# Fitting an antibody to acyl-coenzyme A thioesterase 13

This site on acyl-coenzyme A thioesterase 13 posed a mixed chemical problem. Methionines and aliphatic side chains from helices and strands lay beside a strongly acidic N-terminal stretch, so an antibody Fv had to accommodate both greasy and charged surface. All structures and outcomes here were computed rather than measured, with each swap judged by how a prediction rated the interface.

Target sequence: MEWQMEEEEDQEVTLVSAAPEKVICEMKVEEQHANKTGTLHGGLTATLVDSISTMALLCSERGLPGVSVDMNITYMSPAKIGEEIVITAQILKQGRTLAFATVDLTNKATGKLIAQGRHTKHLGN

Starting Fv: VH: EVQLQESGAELVRPGTSVKMSCKAAGYNPSLLSIGWVKQRPGHGLEWIGDILPFAGKANYNEKFKGKATLTADTSSSTAYMQLSSLTSEDSALYYCARRNLLFYDYFDYWGQGTLVTVSA VL: DIVMTQSPASLSASVGETVTITCRASENIDDELTWYQQKQGKSPQLLVYNADNLREGVPSRFSGSGSGTQFSLKINSLQPEDFGSYYCQHSDLLHITFGTGTKLEIK

Here is the predicted structure of the unmutated complex.
């Protein structure tokens, strides 16, 4: 599932590091990322979980993005406009046909967990 | 503002190679996919392939494997395409275009095109 | 491989008319279809993404529709600046396919 965003919103995600099976990005929450209450849209959080875990797969030796089988997201605290968040995707396991990933969104300044995703992808042949 | 600046027109001989560039400005290209598209008069648009700088990998249209080689230099925000063993069928306008794979599957910004003319 | 076929290949119409361009995919692509406009001598420009979402700044006389294998781009009340070529595109993370193209000429 892909949350639809204005093109300008996606230009503010910065890659911090990319390694096989681990990708770290950062983002500053701005007005275009926020819902009416001034906090990060839950739909954008879901898109980040989906997209950045997929980038971690693309960085792996096999480079297969797969298709989503299951995605679970726990929303724990808000991220307000003006705050920076760190998005850390890790591949927990990559078998022949399935990959299992986790994605943590944390407040950069405090380390507080904003949301955590689990993403299972089918890699195909 | 995102801008893609392509290298200038090329006049080349059959059997040689040519390398063209696409420089991204105004945005961090490490999260981008840079695609290359061929357009000959009367033939519409053909996708050649994409380079994924953050993964260090390229994906190719099967038709262009062996013809095109895609590379990138993330420090200069520049993508490159080399065409080898040129023939008159390679005479075309070549666009680079940006796709942000995090969020969508379409090209939101395009370069102005590099005209390649292969003289017989 | 997915093949994207547009019709008509060319079309002439007068200012003020409503025109419809179609794009057929060789297999189900859900809503993963994009429309581009290419004016003479210019680079392609995004019009519609995900079958029916207009890019910001595109006039509302443009609309996209369809899903699965059949898609349409409709231009209501055609204006002189609308002439050019139109391309549909399917894209996934690994592969991109352009449609065959439709040339729209204004009478």

Binder residues are marked VH or VL, and unmarked contacts belong to the target. Numbering is sequential along each chain, not an antibody scheme. Each candidate was built on and compared with the template, the best design up to that point.

## 1. VH F103->M

The first candidate carried VH F103->M in CDR-H3, where the phenylalanine lay against target M5, D10, V13, T47 and L48. It ranked far lower and was dropped. No reliable binding arrangement emerged, but a flexible methionine was plausibly a poor substitute for a broad, rigid ring.

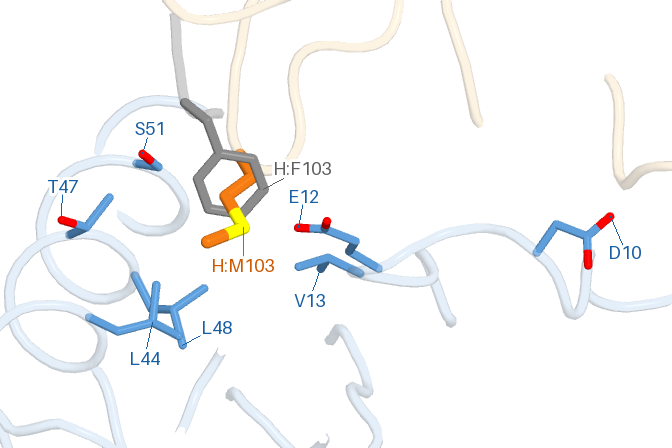
VH F103->M, with the old side chain gray, the new one orange, and target residues including D10, V13, T47 and L48 blue. Dashes in these pictures mark polar contacts in a single prediction; only those that persist from model to model count as bonds in the text.

## 2. VH Y27->E

In CDR-H1, VH Y27->E replaced a tyrosine that rested on target Q11. Predicted binding was essentially unchanged, and the template stayed. The glutamate sat near the like charge of target E12, while VH D108 no longer lay close to D10. The tyrosine's contact apparently counted for little.

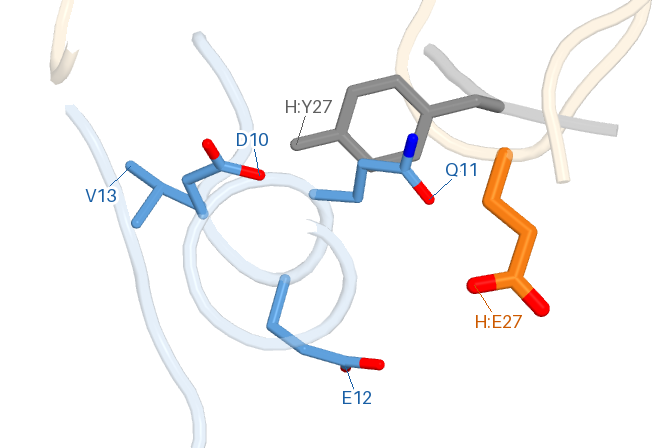
VH Y27->E beside target D10, Q11, E12 and V13.

## 3. VH L102->G

VH L102->G removed a CDR-H3 side chain that touched target V13, I52 and M55, at a residue whose backbone hydrogen-bonded to S51. The swap was predicted to destabilize the complex severely and was discarded. The Fv could not be placed with confidence. Glycine probably both emptied a hydrophobic space and loosened the loop.

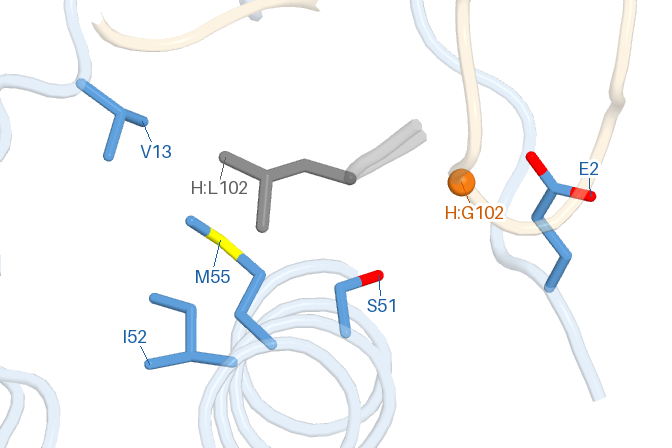
VH L102->G laid onto the earlier design's pose, near target V13, S51, I52 and M55.

## 4. VH F103->V

VH F103->V put a small, branched side chain in place of the ring that reached from target M5 and V13 to T47 and L48. This was a much poorer predicted binder, so phenylalanine remained. There was no dependable pose to inspect, though valine was presumably too short to span those residues.

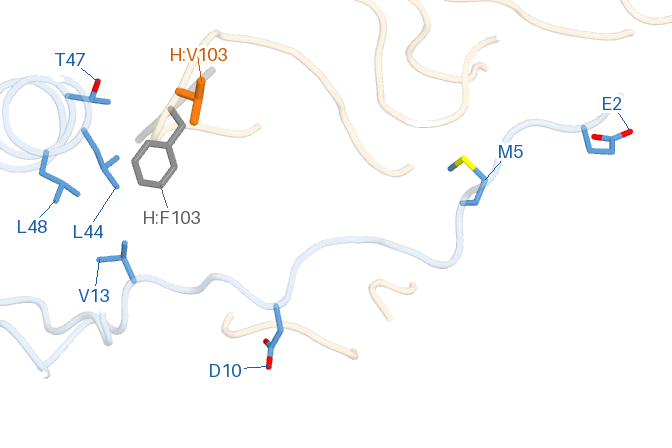
VH F103->V among target M5, D10, V13, T47 and L48.

## 5. VH F103->L and VH Y106->E

Two CDR-H3 swaps came together: VH F103->L at that same patch, and VH Y106->E at a tyrosine that only grazed target E7. The candidate ranked far below the template, and neither swap was kept. Its placement was uncertain. Losing the ring or adding an acid near E7 could each have hurt, and the pair did not separate them.

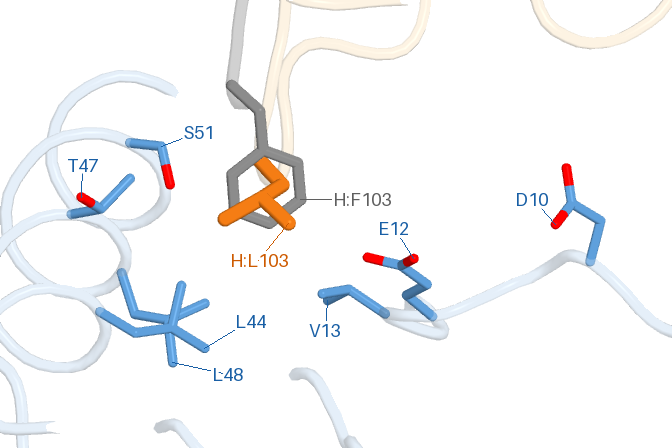
VH F103->L with target D10, V13, T47 and L48.

## 6. VH P29->K

VH P29->K changed a CDR-H1 proline that had no consistent contact with the target. The candidate was expected to be a stronger binder and became the template. The Fv shifted, VH K29 formed a main-chain hydrogen bond with the backbone of target L15, and VH L101 settled against M55. Proline lacks an amide hydrogen and constrains the chain, so its removal, more than the added charge, may have let the loop meet the target strand.

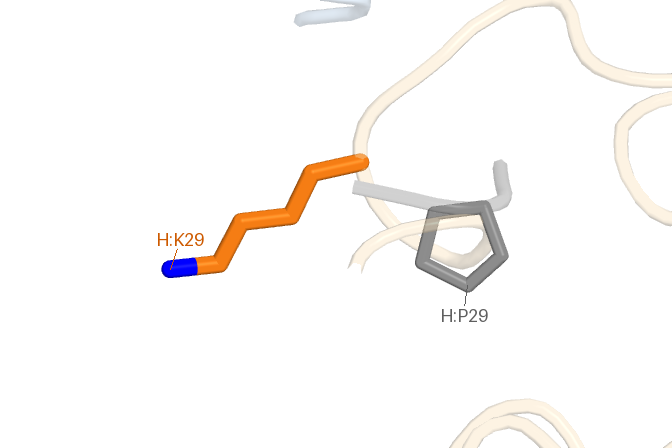
VH P29->K, with the old binder laid onto the new pose and no target residue near enough to draw.

## 7. VH L31->F

Nearby in CDR-H1, VH L31->F enlarged a leucine that now touched only target L15. The swap was predicted to stabilize the complex and was carried forward. With another shift in pose, the ring reached L15, V23, C25 and M55, while VH F54 regained contact with L58. The larger side chain seemed to fill the nonpolar space between the target's strands and helix more completely.

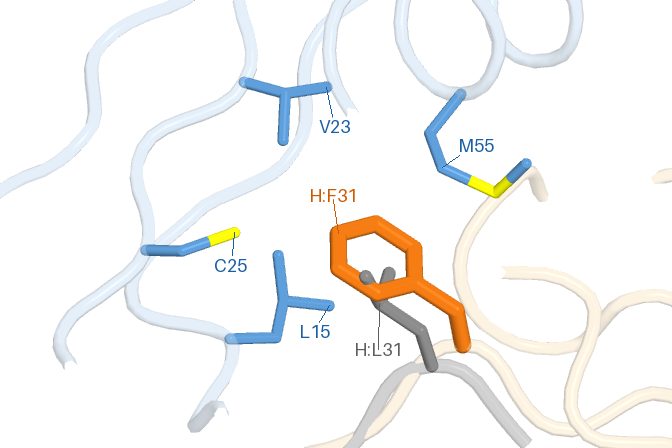
VH L31->F against target L15, V23, C25 and M55.

## 8. VH F103->L

VH F103->L came alone this time, on a template where the ring contacted target M5, V13 and T47. It ranked lower and was set aside. Leucine held only V13. As the Fv moved, VH L52 met C59, but VH K29 lost its backbone bond and VH F31 lost L15 and V23. Together with the methionine and valine results, this suggested that hydrophobicity was not enough, and that the ring's size and shape helped seat the whole Fv.

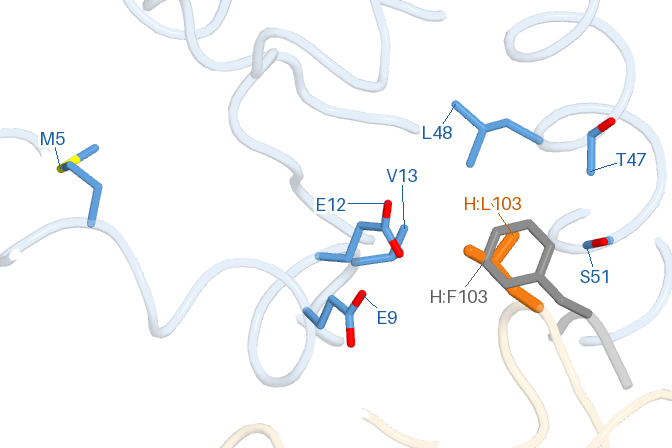
VH F103->L near target M5, V13, T47 and L48.

## 9. VH F54->L

In CDR-H2, VH F54->L replaced a ring lying along the helical target residues M55, L58 and C59. A weaker binder was expected, and the template was retained. The pose changed, with leucine touching L15 instead. The smaller side chain probably could not cover the same length of helix.

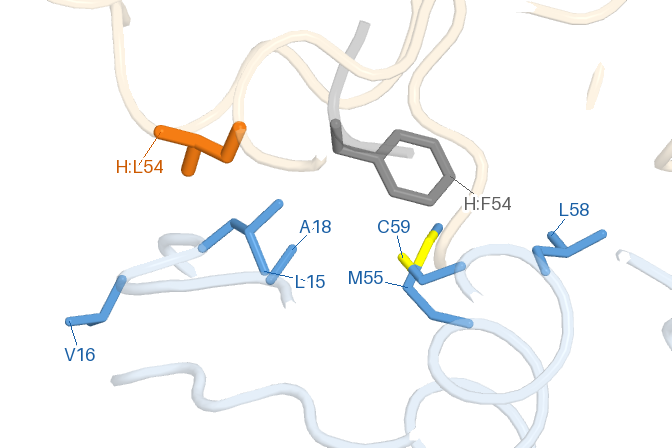
VH F54->L with target L15, M55, L58 and C59.

## 10. VH K57->Y

VH K57->Y exchanged a CDR-H2 lysine that hydrogen-bonded to the backbone of target S60 and E61 and leaned on E61. The candidate ranked about level with the template, which kept its lysine. Tyrosine lay against L58 and bonded to its backbone, and a salt bridge between VL R55 and target E7 reappeared. One set of interactions seemed to have been traded for another of similar worth.

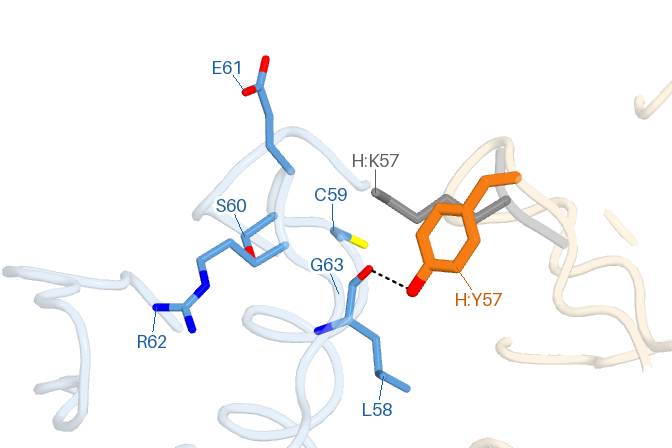
VH K57->Y alongside target L58, C59, S60 and E61.

## 11. VL L94->M

VL L94->M altered a CDR-L3 leucine in contact with target P65. It was predicted neither to stabilize nor to destabilize the complex appreciably, and was not adopted. Although the pose moved, methionine still met P65, suggesting that either nonpolar side chain could serve against this loop.

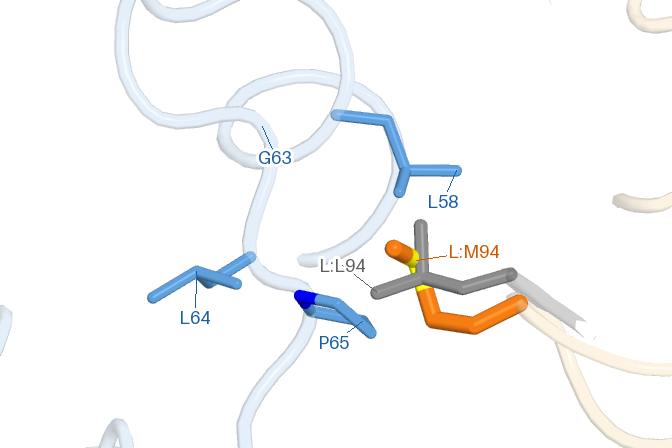
VL L94->M near target L58, G63, L64 and P65.

## 12. VH D108->T and VL L93->Y

This candidate combined VH D108->T, at a CDR-H3 aspartate by now without a persistent target contact, and VL L93->Y, at a CDR-L3 leucine touching target P65. It was a better predicted binder, and both swaps entered the template. VL Y93 kept P65 and extended to T54, M55 and L58, whereas VH T108 found no regular partner. Wider coverage of the helix was the visible explanation, but removing a negative charge might also have helped against an acidic target. Neither swap was tested alone.

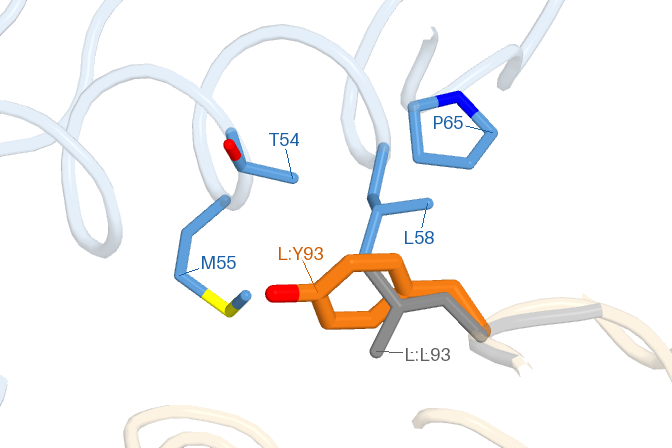
VL L93->Y with target T54, M55, L58 and P65.

## 13. VL D52->K

VL D52->K reversed a charge in CDR-L2, at a position making no sustained contact with the target. The ranking hardly moved, and the aspartate stayed. Lysine likewise found no lasting partner, although VH Y109 picked up target E8. The new charge may have been too distant to matter.

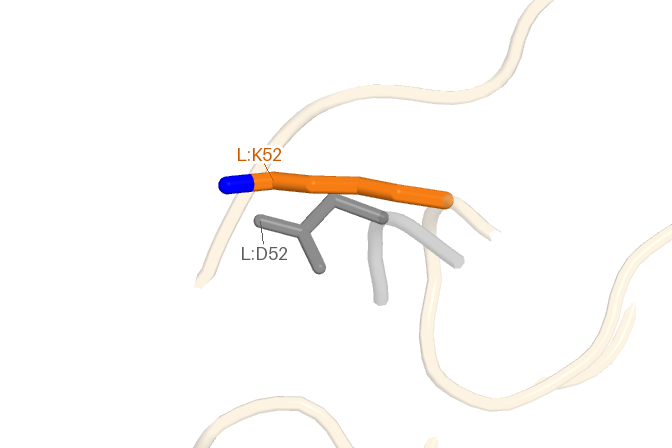
VL D52->K, with no target residue close enough to be shown.

## 14. VH L101->R and VH L102->N

VH L101->R and VH L102->N made two CDR-H3 leucines polar. The first had touched target M55; the second had contacted V13, S51 and I52, with a backbone hydrogen bond to S51. The candidate was expected to be a far weaker binder and was rejected.

In the altered pose, VH R101 only brushed S51 and VH N102 held no stable contact. VH K29 lost its backbone bond, VH F31 lost V23, and VH F54 left L58 while gaining L15 and A18; VL L94 picked up L64. Polar groups probably suited this greasy surface poorly. That fitted the glycine result at VH 102, though neither swap could be blamed individually.

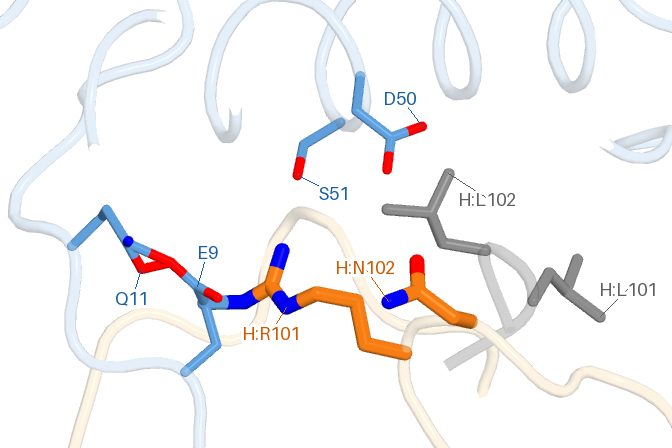
VH L101->R and VH L102->N, with the old binder laid onto the new pose, near target E9, Q11, D50 and S51.

## The resulting design and what the target favored

Candidate 12 was the best overall and ranked far higher than the starting Fv. It carried VH P29->K, VH L31->F, VH D108->T and VL L93->Y, and its interface was predicted with confidence.

Final Fv: VH: EVQLQESGAELVRPGTSVKMSCKAAGYNKSFLSIGWVKQRPGHGLEWIGDILPFAGKANYNEKFKGKATLTADTSSSTAYMQLSSLTSEDSALYYCARRNLLFYDYFTYWGQGTLVTVSA VL: DIVMTQSPASLSASVGETVTITCRASENIDDELTWYQQKQGKSPQLLVYNADNLREGVPSRFSGSGSGTQFSLKINSLQPEDFGSYYCQHSDYLHITFGTGTKLEIK

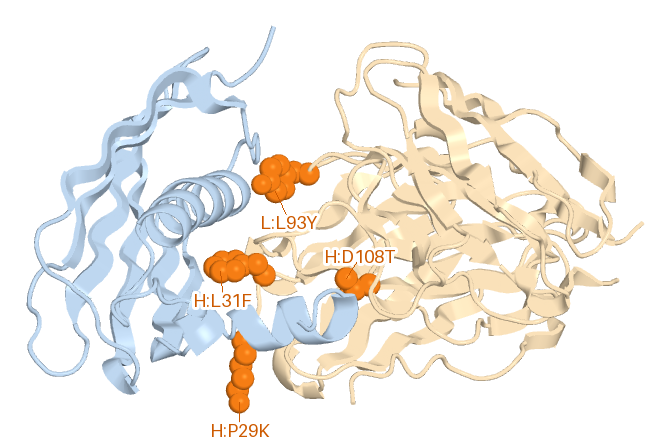
The whole final complex, with the target pale blue, the binder pale orange and side chains that differ from the start as orange spheres.

The predictions favored a hydrophobic interface rich in aromatic rings. In CDR-H3, that meant leucine at VH 102 against target V13, S51 and I52, and phenylalanine at VH 103 against V13 and T47. Around target M55, they preferred phenylalanine to leucine at both VH 31 and VH 54. VH L101 and VL Y93 completed that cluster, although their separate contributions were not established.

The modelled hydrogen bonds involved backbone: VH 29, freed of proline, paired with target L15, the VH L102 main chain met S51, and VH K57 reached the main chain of S60 and E61. VH 27, VH 57, VL 52 and VL 94 each tolerated the one alternative tried, without benefit. What the predictions disfavored was replacing the rings at VH 54 or VH 103 with nonaromatic side chains, stripping the side chain from VH 102, or making the CDR-H3 leucine pair polar.